# A minibinder against the enamine deaminase RidA

The binder covered a largely polar surface of the enamine deaminase RidA from Amycolatopsis coloradensis, made up of an exposed helix and the loops around it. An 85-residue minibinder, it met this surface with helices, a pair of strands and their connecting loops.

Target sequence: MSLRHIDPEGLHPVPGVLSHAVVVPEAGLVYLSGQVAWNPAGELVGAGDHGRQAQQIVRNIDIALAAAGTDRSHVVKETIYIADYSPDVVQPIIDALRKGVTTPPPAQTIVGVATLYSPEFLLEIDIVATL

Starting binder sequence: SNFDFSKLSEDELVRLAMAFHNWQYSDDPAIEAEAKERLAALRAELGIGEDDNLPLTVLFYDDDGALVDPDADNYEIKVTYRPPQ

This is the structural model for those sequences.
């Protein structure tokens, strides 16, 4: 069964490096690349602000899931990578991920990291969802 | 369950999608609060239950067809939604 590689309209593309979403049709699953707080032009949103980066990341997640034909109510696993970790940044991130979703929360990993792809990224979230 | 958006007029869909977008993603607390109230009013007006999932996605385009942030005064929007299942 062929995988479906999706680079959605509305996300900043990274051609030759990653697909934003990969659908595994036989499994009924979609895997997202870890999403960071880029707007479509590749500009960082929310410099120095975990909560603002979370809002942009959730928008990017929603765009990618919609392109795969699903939505955040179908997320089964989320992995949250936090640079410059402190306990007070966690709740705004969770709030952004749960807003507008009434289903039980997914399986979750939260981990602090020394740095992400670039130091300006404070937050990266990857997602596995059912179709 | 997802609400059946196919029954809305284009104007109703745009109003709903913009209220949802501003509530969901705005970093301005005043805009978020206003959008939350507008969304609640639209749910009542359009018969959308509190448990109805609203899987709406909005993209914004300037006059040149380039994707932009929603702060622009002149933009077109594209609304994507999931049908009810």
């Amino acid at each position: 069964m062929s995988l479906r590689h999706i680079d959605p309209e509305g996300l900043h593309p990274v051609p030759g490096v990653l697909s934003h979403a990969v659908v595994v049709p036989e499994a009924g699953l979609v895997y997202l690349s870890g999403q960071v707080a880029w707007n479509p032009a590749g500009e960082l949103v929310g410099a120095g602000d975990h909560g603002r980066q979370a809002q942009q990341i959730v928008r990017n997640i929603d765009i990618a899931l919609a392109a795969a034909g699903t939505d955040r109510s179908h997320v089964v696993k989320e992995t949250i990578y936090i640079a410059d970790y402190s306990p007070d940044v966690v709740q705004p991130i969770i709030d952004a991920l749960r807003k507008g979703v009434t289903t039980p929360p997914p399986a979750q990993t939260i981990v602090g990291v020394a740095t992400l792809y670039s130091p300006e990224f404070l937050l990266e979230i990857d997602i596995v969802a059912t179709l | 369950s997802n609400f059946d958006f196919s029954k809305l007029s284009e104007d109703e869909l745009v109003r709903l999608a913009m209220a949802f977008h501003n509530w969901q993603y705005s970093d301005d607390p005043a805009i978020e609060a206003e959008a939350k109230e507008r969304l609640a009013a639209l749910r009542a007006e359009l018969g959308i239950g509190e448990d109805d999932n609203l899987p709406l996605t909005v993209l914004f385009y300037d006059d040149d067809g380039a994707l932009v942030d929603p702060d622009a005064d002149n933009y077109e929007i594209k609304v994507t939604y999931r049908p009810p299942q």

Structures and outcomes alike were computed rather than measured, each effect coming from a comparison of predicted interfaces. Every trial mutated the working design, the best binder up to that point. Mutated residues always belong to the binder, and their contact partners to the target.

1. N2→I + F60→Y + R82→P. N2 grazed the target's D71, and F60 its R59. The loop residue R82 lay along G69, T70 and D71, forming a salt bridge with D71 and hydrogen bonds with H74 and the G69 backbone. These mutations decreased predicted affinity and were dropped. P82 kept only a contact with G69, and the binder's W23 let go of K99. Losing the arginine's polar bonds was a plausible cause, though not an isolated one.

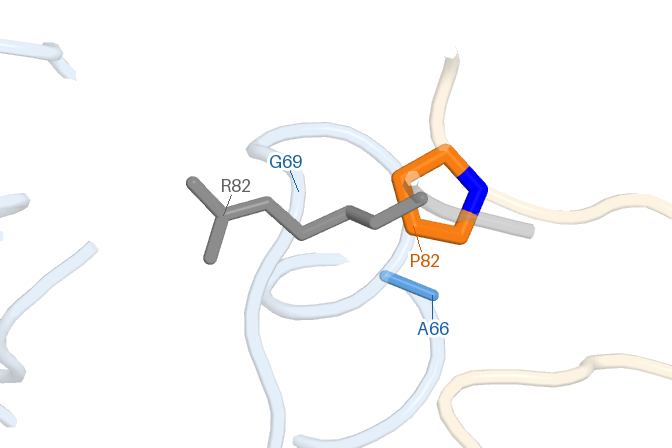
R82→P near target A66 and G69, with the old binder laid onto the new pose and, as in all close-ups, the old side chain gray, the new orange and target residues blue. In every panel, a dashed line is a polar contact in that particular model; the text counts only contacts that most of the models share.

2. L59→N + K78→P + R82→A. On the first strand, L59 rested against the target's E9, G10 and I63; on the second, K78 paired with E9. R82 held the loop around D71. The variant was predicted to bind far more weakly and was discarded. No reliable pose emerged, perhaps because a nonpolar contact and the charge pairs vanished together, and proline suits strands poorly.

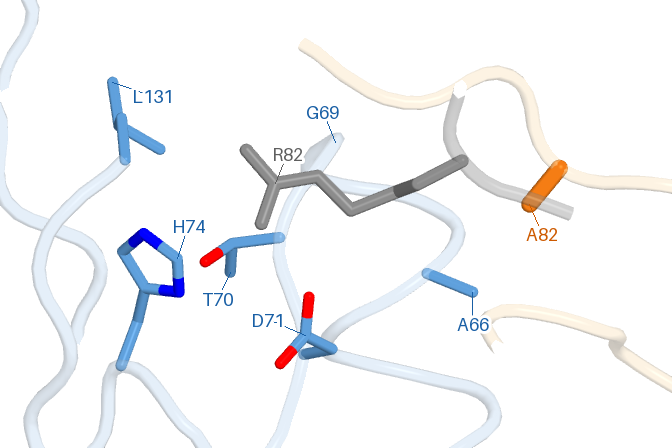
R82→A laid onto the earlier pose, near target G69, T70, D71 and H74.

3. Q24→F + L67→I + R82→K. Q24, on the first helix, hydrogen-bonded to the backbone of target K99. The loop residue L67 touched G10 and P40, and R82 paired with D71. This form performed far worse in the model, leaving the working design unchanged. Its placement was uncertain. Phenylalanine could not reproduce the glutamine's hydrogen bond, but any of the mutations might have contributed.

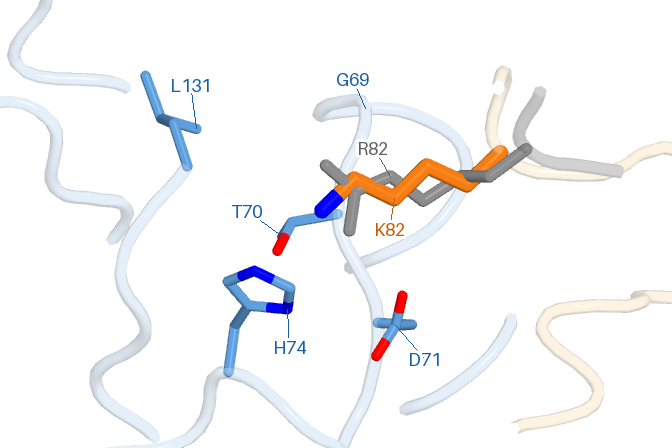
R82→K near target G69, T70, D71 and H74.

4. R82→K. The arginine that bonded to target G69, D71 and H74 was now replaced on its own. Predicted affinity stayed about at baseline, and R82 was retained. Lysine lost the hydrogen bonds but kept the D71 salt bridge and the T70 contact, suggesting that a long, positive side chain sufficed. Trial 3's loss therefore probably involved its other mutations.

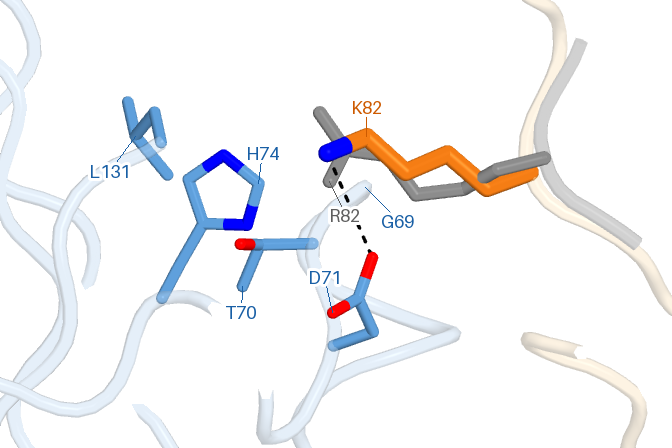
R82→K beside target T70, D71 and H74.

5. L67→V. The binder's leucine lay against target G10 and P40. Incorporating valine boosted predicted affinity, and this variant became the working design. V67 touched E9 and G10. Elsewhere, the binder's Q24 gained a hydrogen bond to R72, while its K78 lost the salt bridge to E9. The shorter side chain may have let the binder settle differently, but the contacts gave no clear explanation.

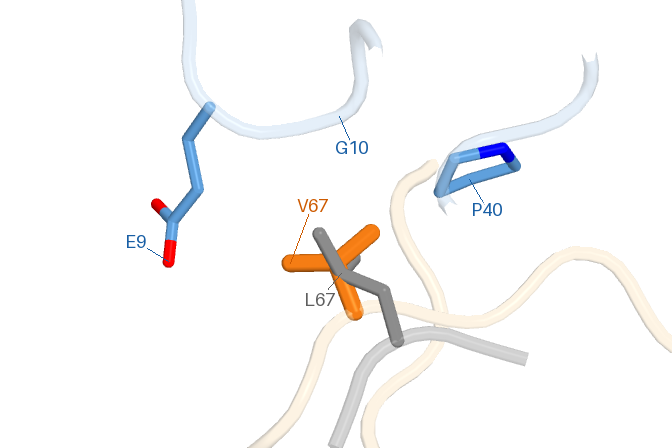
L67→V beside target E9, G10 and P40.

6. Y25→A + F60→N + R82→K. Y25, on the first helix, lay over target V58 and R59 and hydrogen-bonded to D62. F60 skimmed R59, and R82 paired with D71. The change sharply decreased predicted affinity and was not kept. No dependable pose was found. Since K82 had been tolerated earlier, suspicion fell on removing the aromatic rings at 25 and 60.

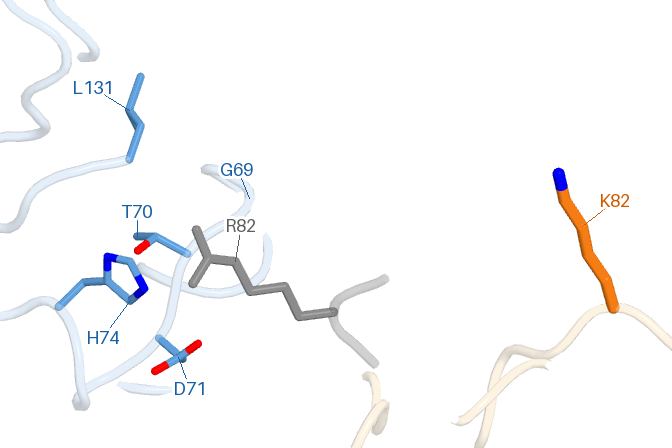
R82→K laid onto the earlier pose, near target T70, D71 and H74.

7. D51→E. This loop aspartate only brushed target T102. Variant and working design were predicted to bind about equally, so the mutation was not adopted. Glutamate made the same marginal contact, as might be expected from lengthening an acid at the rim of an interface.

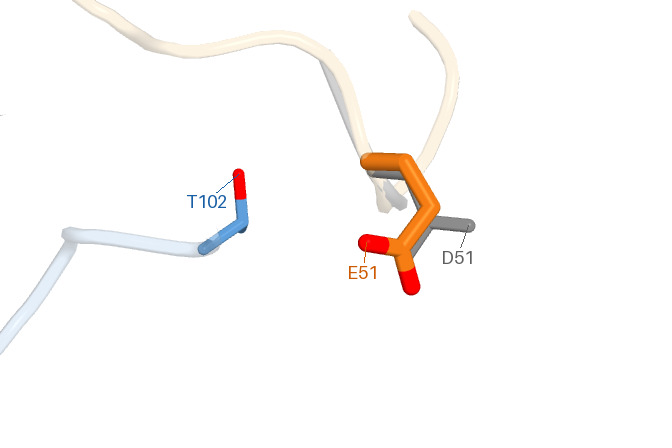
D51→E near target T102.

8. E32→L + D51→G + L59→F. E32, on the second helix, formed a salt bridge with target K99. D51 lay at the fringe near T102, and L59 touched E9 and I63. This form fared far worse in the prediction and was set aside. The pose shifted: F59 met D62, I63 and A66, the G51 backbone bonded to T102, and both L32 and the binder's W23 lost K99. The bulkier ring and the missing charge may each have displaced the binder, at a cost the new contacts did not repay.

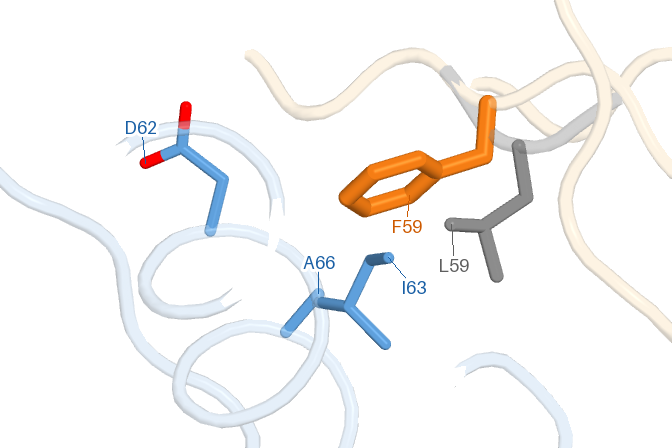
L59→F near target D62, I63 and A66, with the old binder laid onto the new pose.

9. T57→V + T80→M + P83→E. T57, on the first strand, touched target I63, while T80, on the second, just reached A66. P83 had no lasting partner. Together these raised predicted affinity and were all carried forward. V57 spread over D62, I63 and A66, M80 lay against A66 and A67, and E83 remained free. Exchanging hydroxyl-bearing side chains for nonpolar ones probably suited this hydrophobic stretch of helix, although the individual shares were unknown.

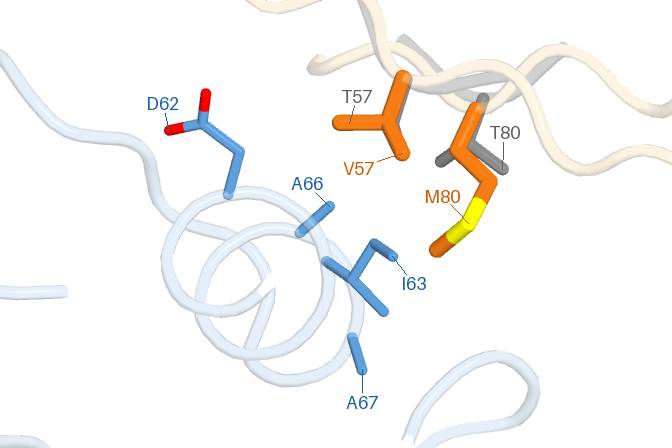
T57→V + T80→M against target D62, I63, A66 and A67.

10. Y25→G + L59→N + F60→L. Y25 covered target V58 and R59 and bonded to D62, L59 contacted E9 and I63, and F60 lightly met R59. Incorporating these mutations greatly reduced expected affinity, and none was kept. The model could not place the binder reliably. Glycine removed the ring and may have loosened the binder's helix, while asparagine again put a polar group where leucine had covered I63.

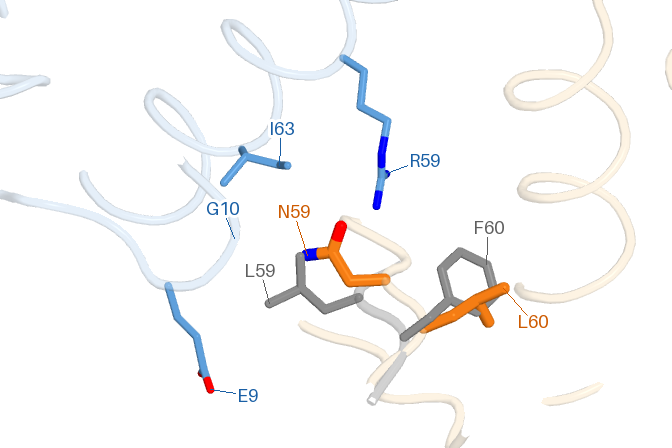
L59→N + F60→L laid onto the earlier pose, near target E9, G10, R59 and I63.

11. Q24→Y + V57→F + Y61→N. Q24 hydrogen-bonded to target R72 and the K99 backbone, V57 sat on D62, I63 and A66, and Y61, on the first strand, leaned on and bonded to E9. Predicted affinity decreased steeply, so the working design stood. Without a credible pose, the cause could only be inferred: rings may have crowded positions 24 and 57, and asparagine may have been too short for E9.

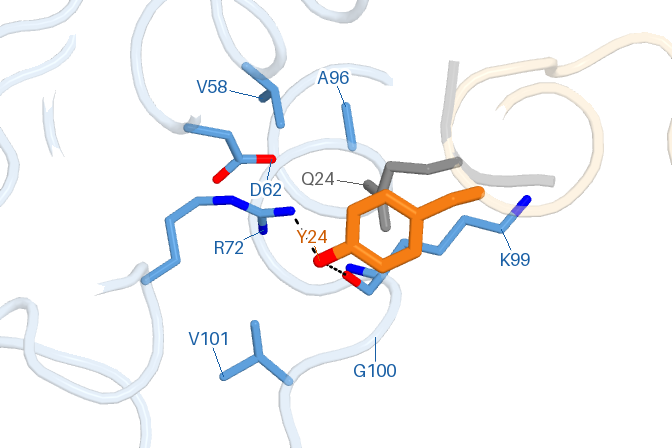
Q24→Y near target R72, K99 and G100.

12. Y25→D + D27→T + F60→Y. Y25 spanned target V58, R59 and D62, the loop residue D27 paired with R52, and F60 grazed R59. The variant was computed to bind much more weakly and was rejected. It found no trustworthy pose. Aspartate at 25 would have faced the like-charged D62, and threonine could not sustain the R52 salt bridge.

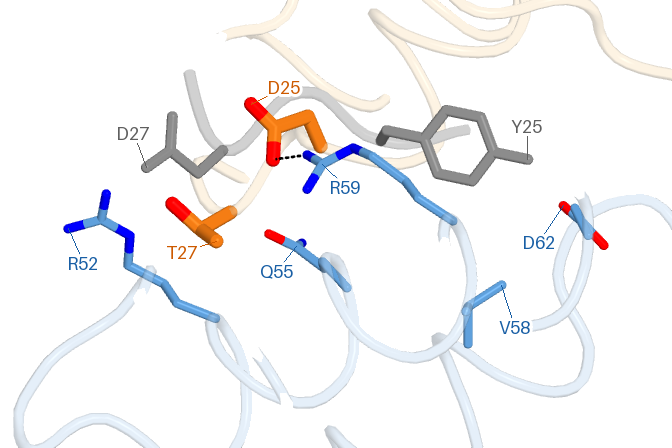
Y25→D + D27→T laid onto the earlier pose, near target R52, V58, R59 and D62.

13. F20→Y + D51→E + P55→N. F20, on the first helix, had no steady partner. D51 brushed target T102, and the loop residue P55 rested on D71. This form performed better in the model and became the working design. N55 hydrogen-bonded to D71 and S73, Y20 just reached R72 and G100, and E51 stayed marginal. The binder's R82 gave up its bonds to G69 and D71 and gained one to the L131 backbone. With E51 neutral in trial 7, the new amide, able to bond where proline could not, was the likeliest contributor, though Y20 may have helped.

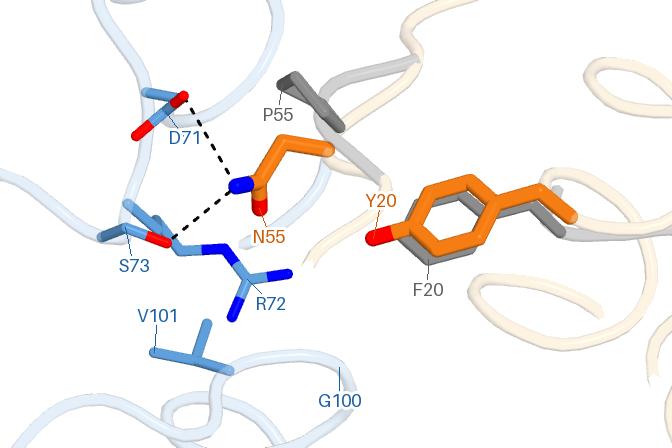
P55→N + F20→Y beside target D71, R72, S73 and G100.

14. E45→K. This glutamate on the second helix made no lasting contact with the target. The mutation kept predicted affinity near baseline and was not taken up. Lysine found no partner either, so the charge reversal was probably too remote to matter.

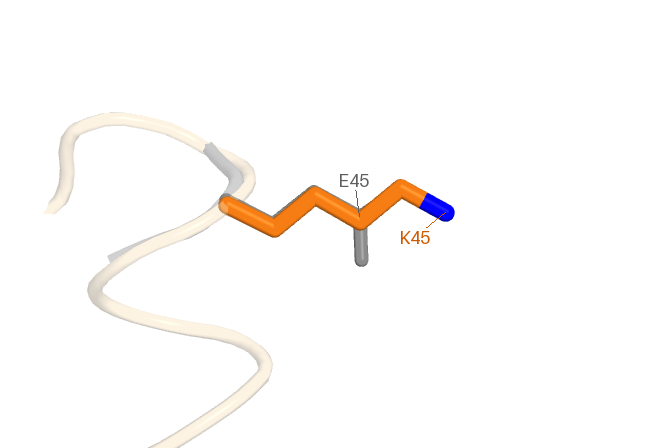
E45→K, with no target residue close enough to be drawn.

15. Y25→N + E32→W + D69→K. Y25 lay across target V58, R59 and D62, and E32 paired with K99. The loop residue D69 sat loosely near N39, P40, Q56 and R59. Incorporating the set reduced predicted affinity drastically, and it was abandoned. No convincing pose remained. Asparagine lacked the tyrosine's broad surface, tryptophan lacked the glutamate's charge, and K69 may have been repelled by R59.

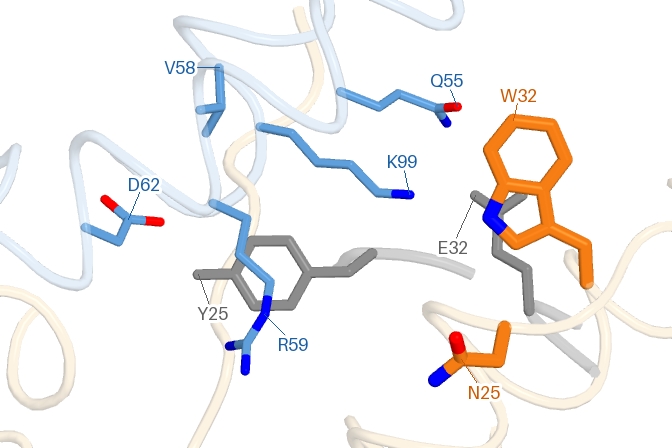
Y25→N + E32→W laid onto the earlier pose, near target V58, R59, D62 and K99.

16. E32→P + E51→D + N53→L. E32 paired with target K99, E51 skimmed T102, and the loop residue N53 hydrogen-bonded to S73 and T102. The change decreased predicted affinity and was not retained. P32 and D51 had no steady partners, L53 merely touched T102, and the binder's N55 lost its bond to S73. The lost salt bridge and hydrogen bonds offered a likely explanation, as did proline within a helix.

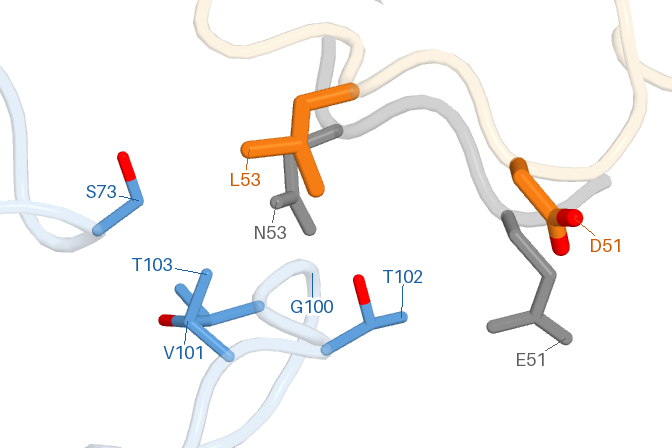
N53→L + E51→D near target S73 and T102.

17. Q24→E + Y25→H + N55→L. Q24 bonded to the backbone of target K99, Y25 covered V58, R59 and D62, and N55 bonded to D71 and S73. Predicted binding was far weaker for the variant, and the working design stayed. The pose could not be established. Charged glutamate and leucine lack side-chain hydrogen-bond donors, and histidine has less reach than tyrosine, so each may have contributed.

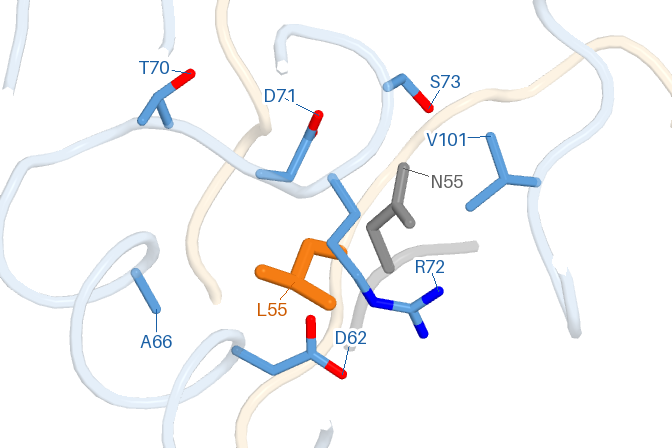
N55→L laid onto the earlier pose, near target D71, R72 and S73.

18. R38→I. This arginine on the second helix had no regular contact with the target. The mutant performed on a par with the working design in the model and was not adopted. Isoleucine also stayed clear of the target, suggesting that this position had little role in recognition.

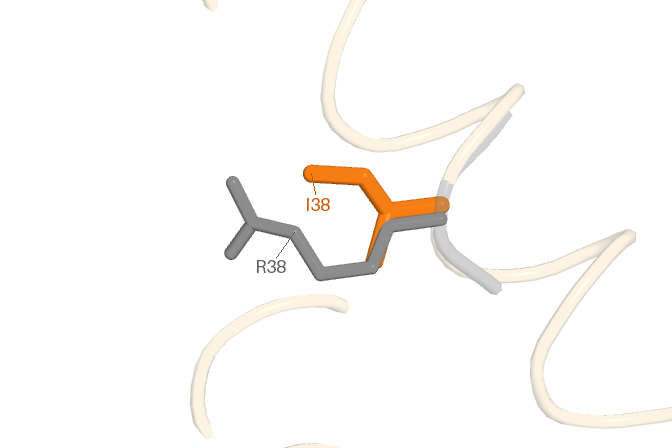
R38→I, with no target residue within drawing range.

19. V14→E + A41→E + D63→K. V14 on the first helix, A41 on the second and D63 in a loop all lacked steady target contacts. The mutations left predicted affinity about at baseline and were not kept. None of the new side chains engaged the target, and a regained hydrogen bond between the binder's S26 backbone and target Q55 made no evident difference.

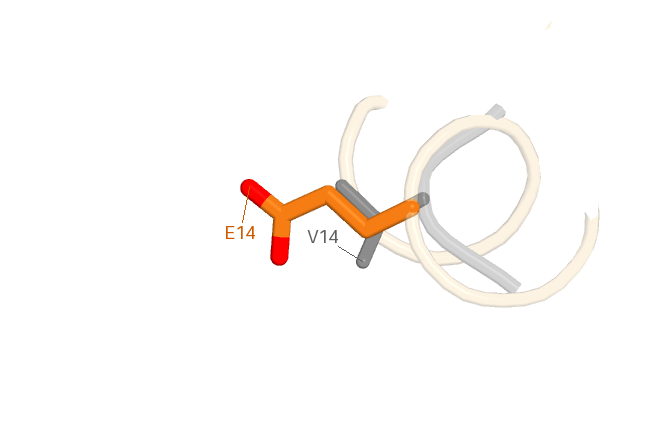
V14→E, with no target residue near enough to be shown.

The best design overall was that of trial 13, carrying F20→Y + D51→E + P55→N + T57→V + L67→V + T80→M + P83→E. It was predicted to bind far better than the starting design, with a confidently modelled interface.

Final binder sequence: SNFDFSKLSEDELVRLAMAYHNWQYSDDPAIEAEAKERLAALRAELGIGEEDNLNLVVLFYDDDGAVVDPDADNYEIKVMYREPQ

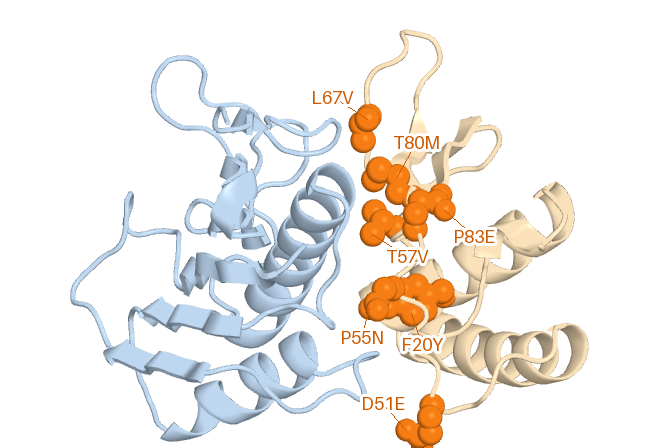
The final complex, with the target pale blue, the binder pale orange and the side chains that differ from the start as orange spheres.

The predictions favored nonpolar contact along the target's helix and polar partners around it. The binder's V57, L59 and M80 covered the patch around target I63 and A66, while its V58 backbone bonded to R59. Binder Y25 supplied a ring for V58 and R59 and a hydroxyl for D62. Every variant replacing it fared far worse, although all carried other mutations.

At the target's loops, the favored binder residues were the amides N53 and N55 for D71, S73 and T102; W23, Q24 and the acidic E32 for K99; and Y61, K78 and the compact V67 around E9. Binder D27 offered an acid to target R52, and position 82 favored a long, positive side chain near T70, D71 and H74.

The predictions argued against combinations that put large rings at binder positions 24, 57 or 59, placed proline in a helix or strand, or stripped away these polar partners. Mutating only residues away from the interface brought no predicted gain.